A phenylalanine in a surface loop, close to two tryptophans, marks this site on a site-specific integrase from Polaribacter. The binder is a nanobody, numbered sequentially along its chain. All structures and binding effects here are computed rather than measured, and may be mistaken.

Target sequence: MEKLTTLFLEERIHRKSSKILIKFNFNKKLLAFIRSIKGMYWSATLTAWYIEKSPENLELIYSSFKGLAIINNDKLNNNTKQQRNFNEGQKQLLNGYFKYLKGKRYSESTIKTYTFFVADFIDFHATKELVALTNRSVEEFLEVVFIKRNYSVSSQRQFISALKIFINYCPETNINDLVLERPKKSRKLPSVLSQE

Starting nanobody: QVQLVETGGGLVQAGGSLRLSCAASGSISSIMMMGWFRQAPGKEREFVATIYWNGGSAYYADSVKGRFTISRDNGKNMVYLQMHSLKPEDTAIYYCAAILPTSSSTDEEADYWGQGTQVTVSS

Here is the predicted structure of the unmutated complex.
Amino acid sequence: MEKLTTLFLEERIHRKSSKILIKFNFNKKLLAFIRSIKGMYWSATLTAWYIEKSPENLELIYSSFKGLAIINNDKLNNNTKQQRNFNEGQKQLLNGYFKYLKGKRYSESTIKTYTFFVADFIDFHATKELVALTNRSVEEFLEVVFIKRNYSVSSQRQFISALKIFINYCPETNINDLVLERPKKSRKLPSVLSQE
Amino acid sequence: QVQLVETGGGLVQAGGSLRLSCAASGSISSIMMMGWFRQAPGKEREFVATIYWNGGSAYYADSVKGRFTISRDNGKNMVYLQMHSLKPEDTAIYYCAAILPTSSSTDEEADYWGQGTQVTVSS
């Protein structure tokens, strides 16, 4: 009986963006797997493997190492599971949102990113009914999840954009679109407004 | 190319201590991890300890935790295995190993190996 090796995940700013860092004790099979992952690089300076932090790459890590390693994500500030436990109503809501984005002809990358962020938001408030979601619910999610996870300003702007589309798709919430703010737009004027 | 040379093996009584040394030379800036493996007669080579080359954490096999300590001196390109409370079942050839981020080896646990040093623990 072999004990599973632990993968230690950590978020770090490296080369001007958030990365997921991965460290593990010697394991031949994990080495072969991590060497094969597209976009995964070794950094001697960080003494870690790293990949861009994104909803896609986080899911890739969890699915790739399922059954091969124990994931320790304490330093990733990931209080929500990488495998979310949605009920059937929540699954239908998120699938509908996904299809709504496809109908609007967003890119595949945008659809995946927006759906991931909205899924995180729904999971964070998993015990609340949709009518109980307010602008305070959005602020609380940003304060707890984005700040603690050190998500980039770009990621926070993407979440706000995704949420604005979500409340159009799902008007049962009490989230007011007009008071949603993107962080720190004052450095340069944004080229695109998300309400289009 | 990395070259690894082990020293410090020998005969010791049960309960005793030994310190193994491994000198690394060549293209050492490419090393991700250094480690120690051992092979007893008639058994497969087994993992003992690893350490990340640049300031990393050390990791140990369950059978040696609390008794063995791996350390490094990157100024001298050395890795050490300090062994305490030695038992007869620790008798083996001990190999220093280097692991790189990318590898041309197909099925080896490590990319470079030393020639090994014998440790014999008498009861």

At the start, the nanobody's Phe37, Phe47, Thr50, Ile99 and Glu109 surround the target's Phe26. Its Met32 and Pro101 lie against the target's Trp42 and Trp49, and CDR3 reaches the target's helical Lys28 and Arg35. Each candidate adds nanobody mutations to the template, the best design so far.

Q: What comes of asparagine 54 to glutamate, threonine 102 to isoleucine and aspartate 111 to serine?

A: The candidate ranks lower. In the template, Asn54 in CDR2 hydrogen-bonds to the target's Ala44 and Thr47, while in CDR3 Thr102 grazes the target's Arg35 and Asp111 forms a salt bridge with it. Serine cannot supply that charge, but without a reliable model the cause stays open.

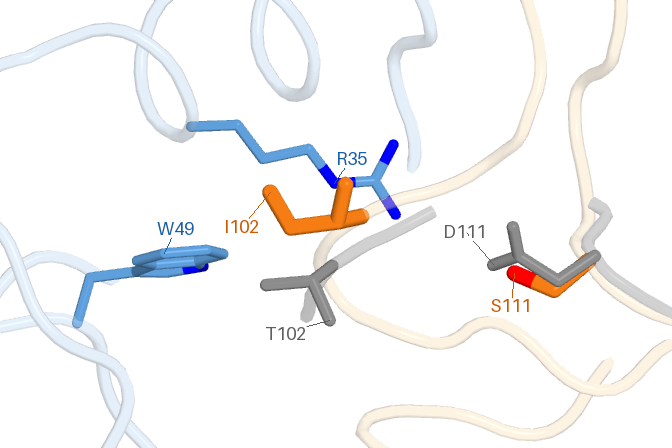
Threonine 102 to isoleucine and aspartate 111 to serine, overlaid on the template's pose near Arg35 and Trp49, with old side chains gray, new ones orange and target residues blue. The close-ups each come from a single predicted structure, whose polar contacts are dashed; the text goes by what most predictions agree on, which may be fewer bonds.

Q: How does aspartate 111 to tyrosine fare alone?

A: The predicted effect is negative. Neutral tyrosine gives up the salt bridge to the target's Arg35, and the complex is too uncertain to show any replacement contact.

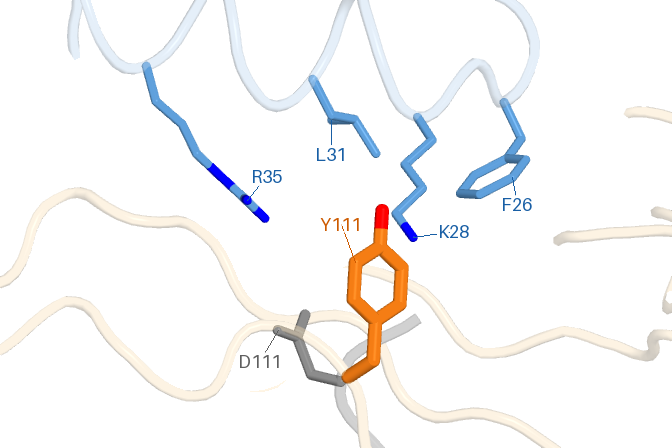
Aspartate 111 to tyrosine near the target's Phe26, Lys28, Leu31 and Arg35.

Q: What about tyrosine 59 to aspartate, leucine 100 to tyrosine and threonine 106 to serine?

A: The modelled interaction gets stronger, and this becomes the template. In CDR2, Asp59 keeps tyrosine's contact with the target's Asn25 and adds a hydrogen bond to the Phe26 backbone. In CDR3, Tyr100 retains the backbone bond to the target's Arg35, and residue 106 still has no lasting contact. The new bond may help, though no mutation is isolated.

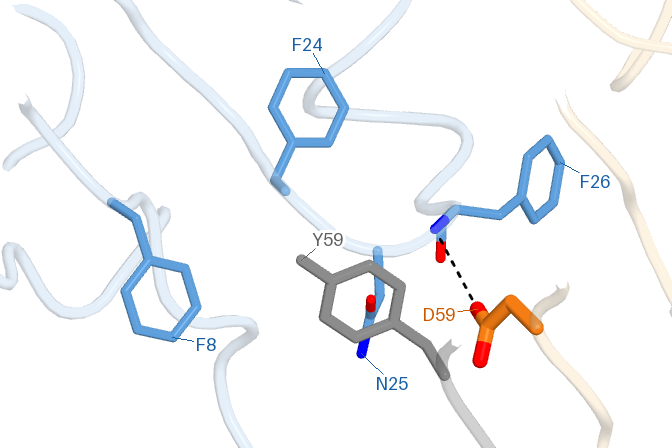
Tyrosine 59 to aspartate beside the target's Phe8, Phe24, Asn25 and Phe26.

Q: What does aspartate 111 to tyrosine do in this template?

A: Here it is predicted to boost binding, and it is carried forward. The salt bridge gives way to glancing contacts with the target's Phe26, Lys28, Leu31 and Arg35. Some CDR3 contacts disappear, but the nanobody's Met33 and Asp59 now meet Phe26, which may explain the gain. A mutation's effect can depend on the surrounding sequence.

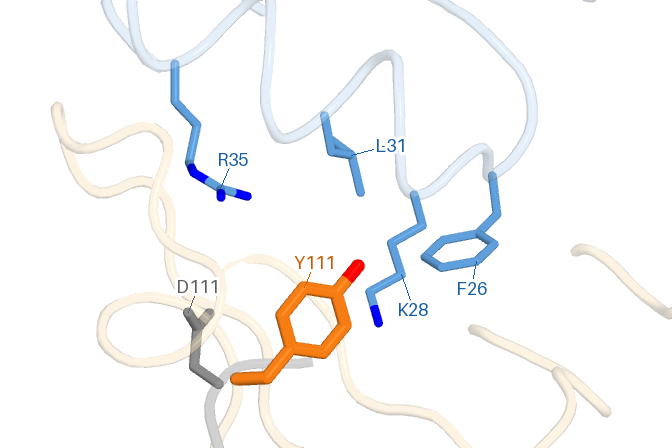
Aspartate 111 to tyrosine among the target's Phe26, Lys28, Leu31 and Arg35.

Q: What follows from tyrosine 52 to alanine, glycine 55 to serine and aspartate 107 to glutamate?

A: The candidate ranks much lower and cannot be placed reliably. In CDR2, Tyr52 rested against the target's Trp42 and Gly55 brushed Thr47. In CDR3, Asp107 paired with the target's Lys28 and Arg35. Removing the ring or lengthening the acid could each disturb the fit.

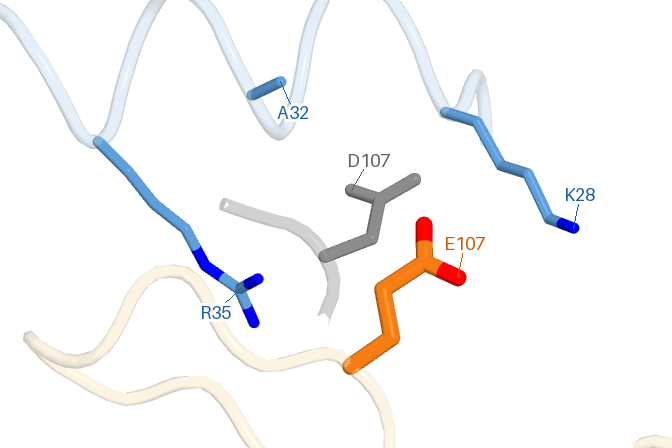
Aspartate 107 to glutamate near the target's Lys28, Ala32 and Arg35.

Q: How about tyrosine 52 to leucine, serine 104 to glycine and glutamate 109 to aspartate?

A: The predicted effect is positive, giving a new template. Leu52 preserves the hydrophobic contact with the target's Trp42. In CDR3, residue 104 loses its backbone bond to Arg35, and residue 109 has no persistent contact before or after. The nanobody's Asn54 and Pro101 regain bonds to the target's Ala44 and Arg35, and Asp107 meets Ala32, suggesting better-seated loops. The three mutations share the credit.

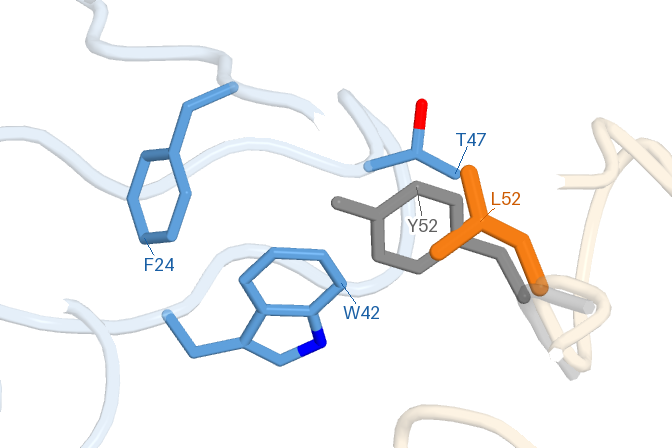
Tyrosine 52 to leucine beside the target's Phe24, Trp42 and Thr47.

Q: What happens with aspartate 59 to threonine, tyrosine 100 to glutamine and tyrosine 111 to aspartate?

A: The modelled interaction gets far weaker. Thr59 and Gln100 keep their predecessors' contacts, while residue 111 trades contact with the target's Lys28 for a salt bridge to Arg35. Lys28 switches acidic partners from the nanobody's Glu108 to Asp109, and Asp107 leaves the target's Ala32. These shifts hardly explain so large a drop.

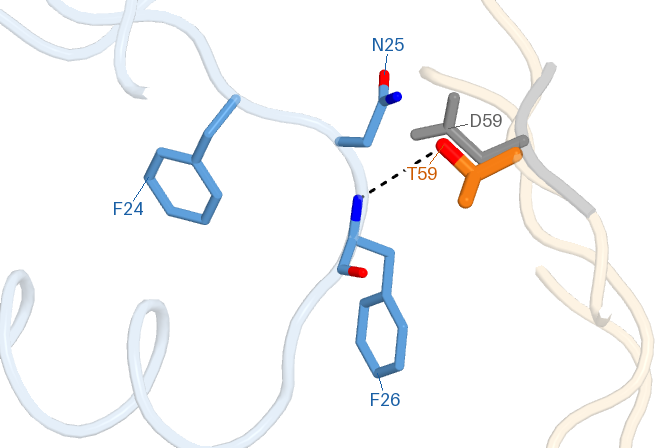
Aspartate 59 to threonine beside the target's Phe24, Asn25 and Phe26.

Q: What is the effect of tyrosine 111 to methionine?

A: It is predicted to diminish binding. Methionine still lies against the target's Lys28, but that lysine again switches partners and the Ala32 contact is lost. A rigid ring may support this arrangement of CDR3 better than a flexible chain.

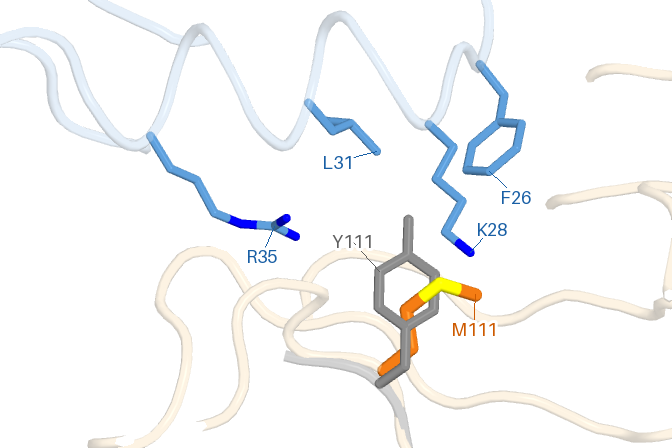
Tyrosine 111 to methionine near the target's Phe26, Lys28, Leu31 and Arg35.

Q: Where does leucine 52 to threonine rank?

A: Far lower. Threonine touches the target's Thr47 instead of Trp42, probably because it is too short and polar to cover the tryptophan ring.

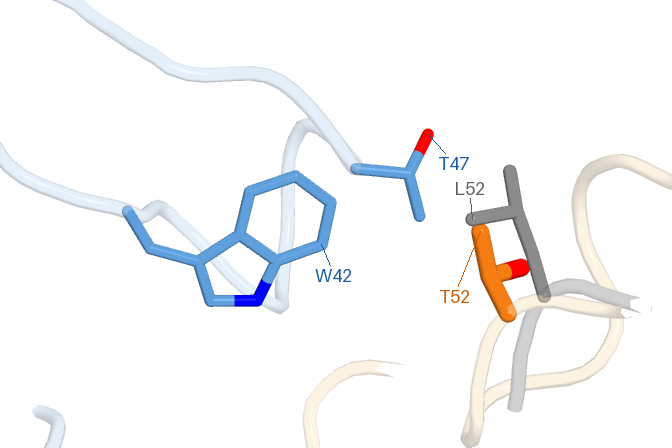
Leucine 52 to threonine beside the target's Trp42 and Thr47.

Q: And leucine 52 to arginine?

A: The predicted effect is strongly negative, with no dependable pose. A long, charged side chain plausibly fits poorly where leucine met the target's Trp42.

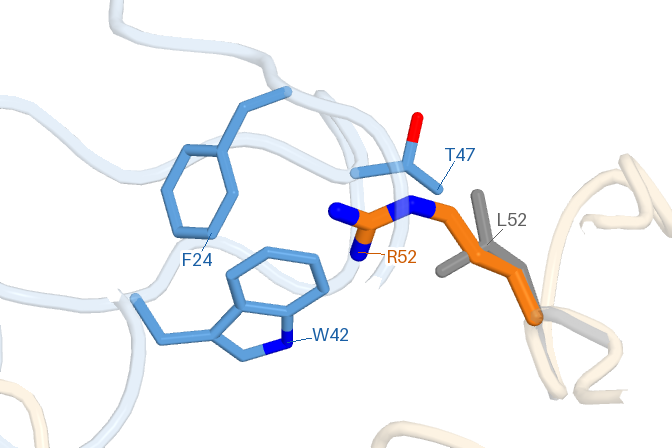
Leucine 52 to arginine, overlaid on the template's pose near the target's Phe24, Trp42 and Thr47.

Q: What does glutamate 108 to aspartate do?

A: The ranking is essentially unchanged, and the template stays. The shorter CDR3 acid keeps the salt bridge to the target's Lys28, so charge seems to matter more than length here. The nanobody's Asp59 loses its packing against Phe26 at no evident cost.

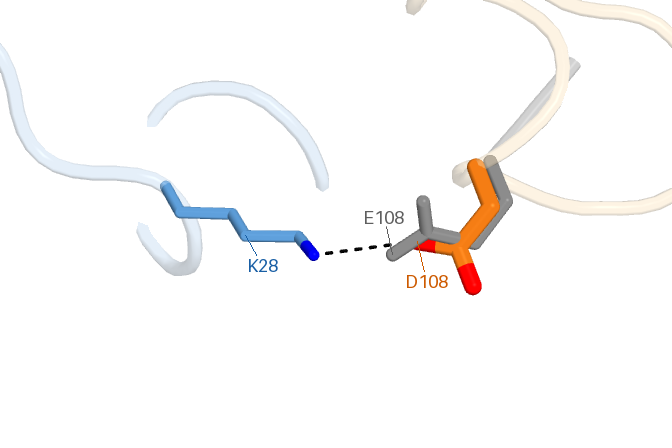
Glutamate 108 to aspartate beside the target's Lys28.

Q: How do methionine 32 to phenylalanine, aspartate 59 to tyrosine and tyrosine 111 to aspartate fare?

A: The candidate ranks far lower, and its placement is uncertain. Met32 in CDR1 nestled among the target's Leu31, Trp42 and Trp49, where a stiff ring might not fit. The other mutations replace residues contacting Phe26 and Lys28, so phenylalanine cannot be singled out.

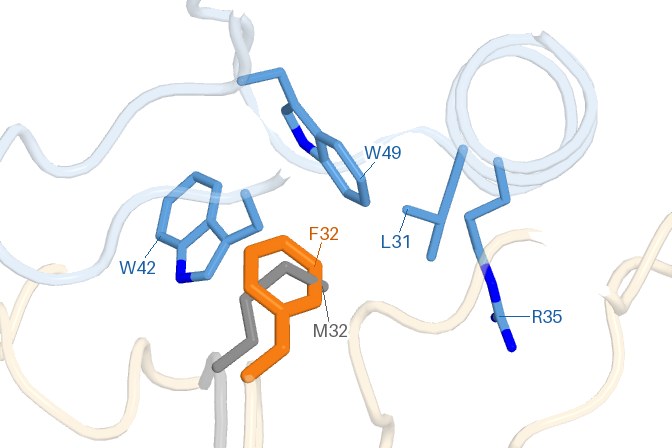
Methionine 32 to phenylalanine among the target's Leu31, Arg35, Trp42 and Trp49.

Q: What about leucine 52 to tyrosine, aspartate 59 to tyrosine and tyrosine 111 to aspartate?

A: Restoring these starting residues is predicted to diminish binding greatly. Tyr52 keeps the target's Trp42, adds Thr47 and bonds to the Phe24 backbone. However, Tyr59 touches Phe24 and Asn25 without the Phe26 bond, and Asp111 has no stable partner. CDR3 also loses its Ala32 contact and the Glu108 bridge to the target's Lys28. Those losses apparently outweigh the gains.

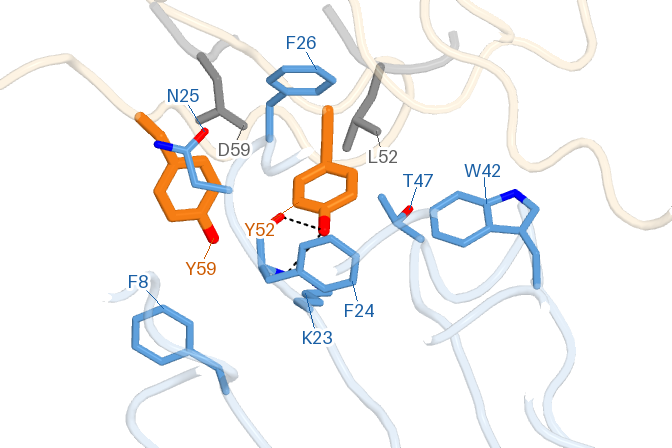
Leucine 52 to tyrosine and aspartate 59 to tyrosine near the target's Phe24, Asn25, Phe26, Trp42 and Thr47.

Q: What comes of isoleucine 99 to valine, tyrosine 100 to tryptophan and aspartate 107 to leucine?

A: These CDR3 mutations rank much lower, without a trustworthy pose. Ile99 touched the target's Phe26, Tyr100 bonded to Arg35 through its backbone, and Asp107 paired with that arginine. Valine has less reach and leucine has no charge, and either could contribute.

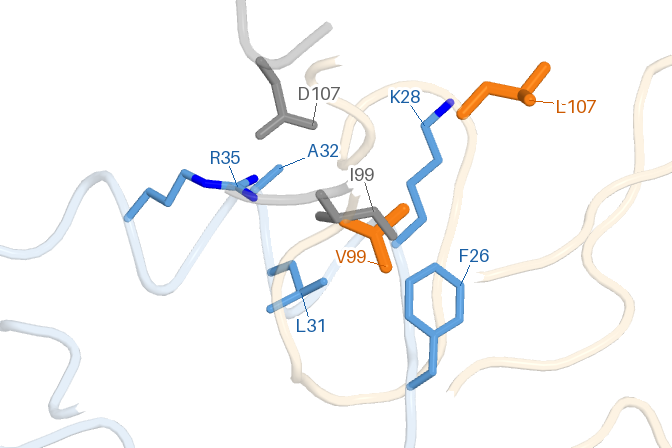
Aspartate 107 to leucine and isoleucine 99 to valine, overlaid on the template's pose near the target's Phe26, Lys28, Ala32 and Arg35.

Q: What happens with asparagine 54 to isoleucine, proline 101 to valine and aspartate 107 to phenylalanine?

A: The predicted effect is heavily negative, and no clear pose emerges. Asn54 bonded to the target's Ala44 backbone, Pro101 met Trp42 and Arg35, and Asp107 paired with Arg35. The hydrophobic replacements remove polar side chains and proline's rigidity together, so their effects cannot be separated.

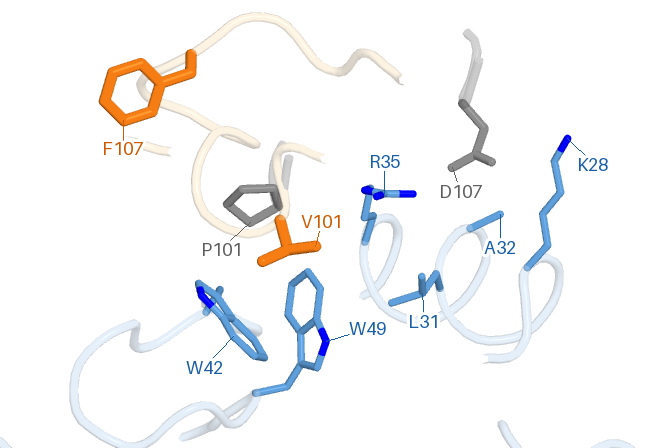
Aspartate 107 to phenylalanine and proline 101 to valine, overlaid on the template's pose near the target's Ala32, Arg35, Trp42 and Trp49.

Q: How does threonine 50 to arginine fare?

A: It is predicted to diminish binding sharply, leaving the pose unresolved. Thr50 in CDR2 lines the pocket around the target's Phe26, which probably has no room for a large, charged side chain.

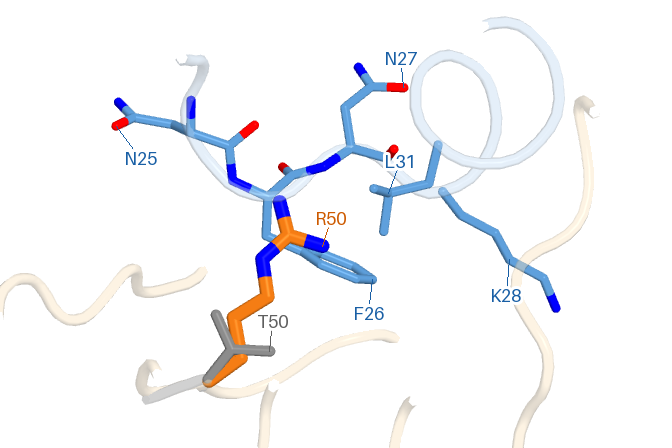
Threonine 50 to arginine, overlaid on the template's pose near the target's Asn25, Phe26, Asn27, Lys28 and Leu31.

Q: What about leucine 52 to phenylalanine, aspartate 59 to serine and tyrosine 100 to proline?

A: The candidate ranks far lower and yields no credible pose. The replaced residues contacted the target's Trp42, Phe26 and Arg35, respectively. Proline lacks a backbone NH and could distort CDR3, though the other mutations may also matter.

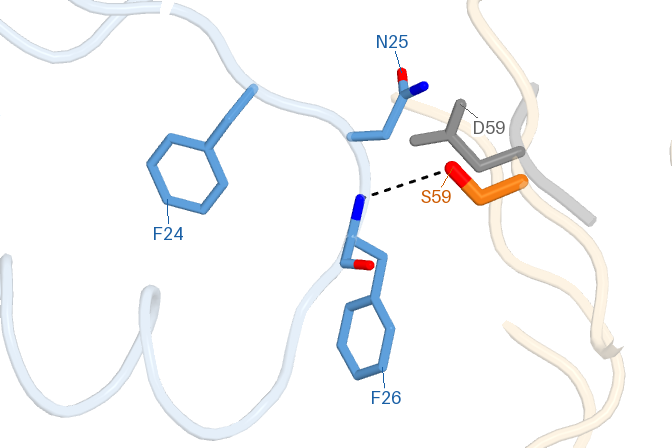
Aspartate 59 to serine beside the target's Phe24, Asn25 and Phe26.

The best design overall is the template carrying Leu52, Asp59, Tyr100, Gly104, Ser106, Asp109 and Tyr111. It ranks far higher than the start, with moderate confidence in its predicted interface.

Final nanobody: QVQLVETGGGLVQAGGSLRLSCAASGSISSIMMMGWFRQAPGKEREFVATILWNGGSADYADSVKGRFTISRDNGKNMVYLQMHSLKPEDTAIYYCAAIYPTSGSSDEDAYYWGQGTQVTVSS

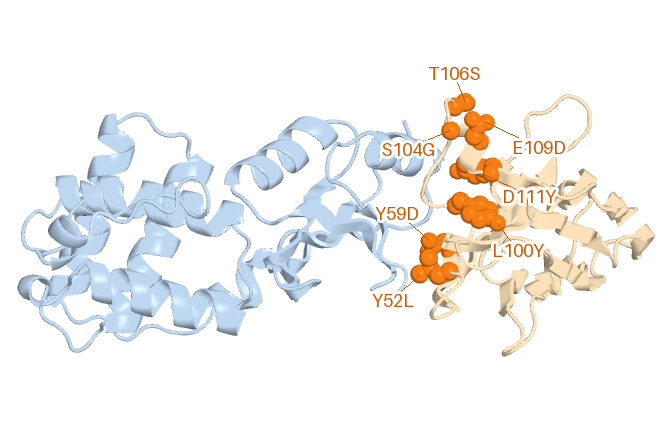
The final complex, with the target pale blue, the nanobody pale orange and side chains differing from the start as orange spheres.

The predictions favor enclosing the target's Phe26 with the nanobody's Met33, Phe37, Phe47, Ile99 and a small Thr50, while Asp59 bonds to its backbone. At the target's Trp42, they favor a medium-sized hydrophobic residue, Leu52, alongside Met32 and Pro101, with polar Asn54 reaching nearby Ala44.

For the target's Arg35 and Lys28, they favor acids at nanobody positions 107 and 108, with either acid serving at 108, and backbone bonds from 100 and 101 to Arg35. Tyr111 is favored against Lys28, but only in a suitable surrounding sequence. The clearest things to avoid are arginine at 50 or 52, threonine at 52 and methionine at 111. Hydrophobic residues at 107 also look unfavorable, though they appear only alongside other mutations.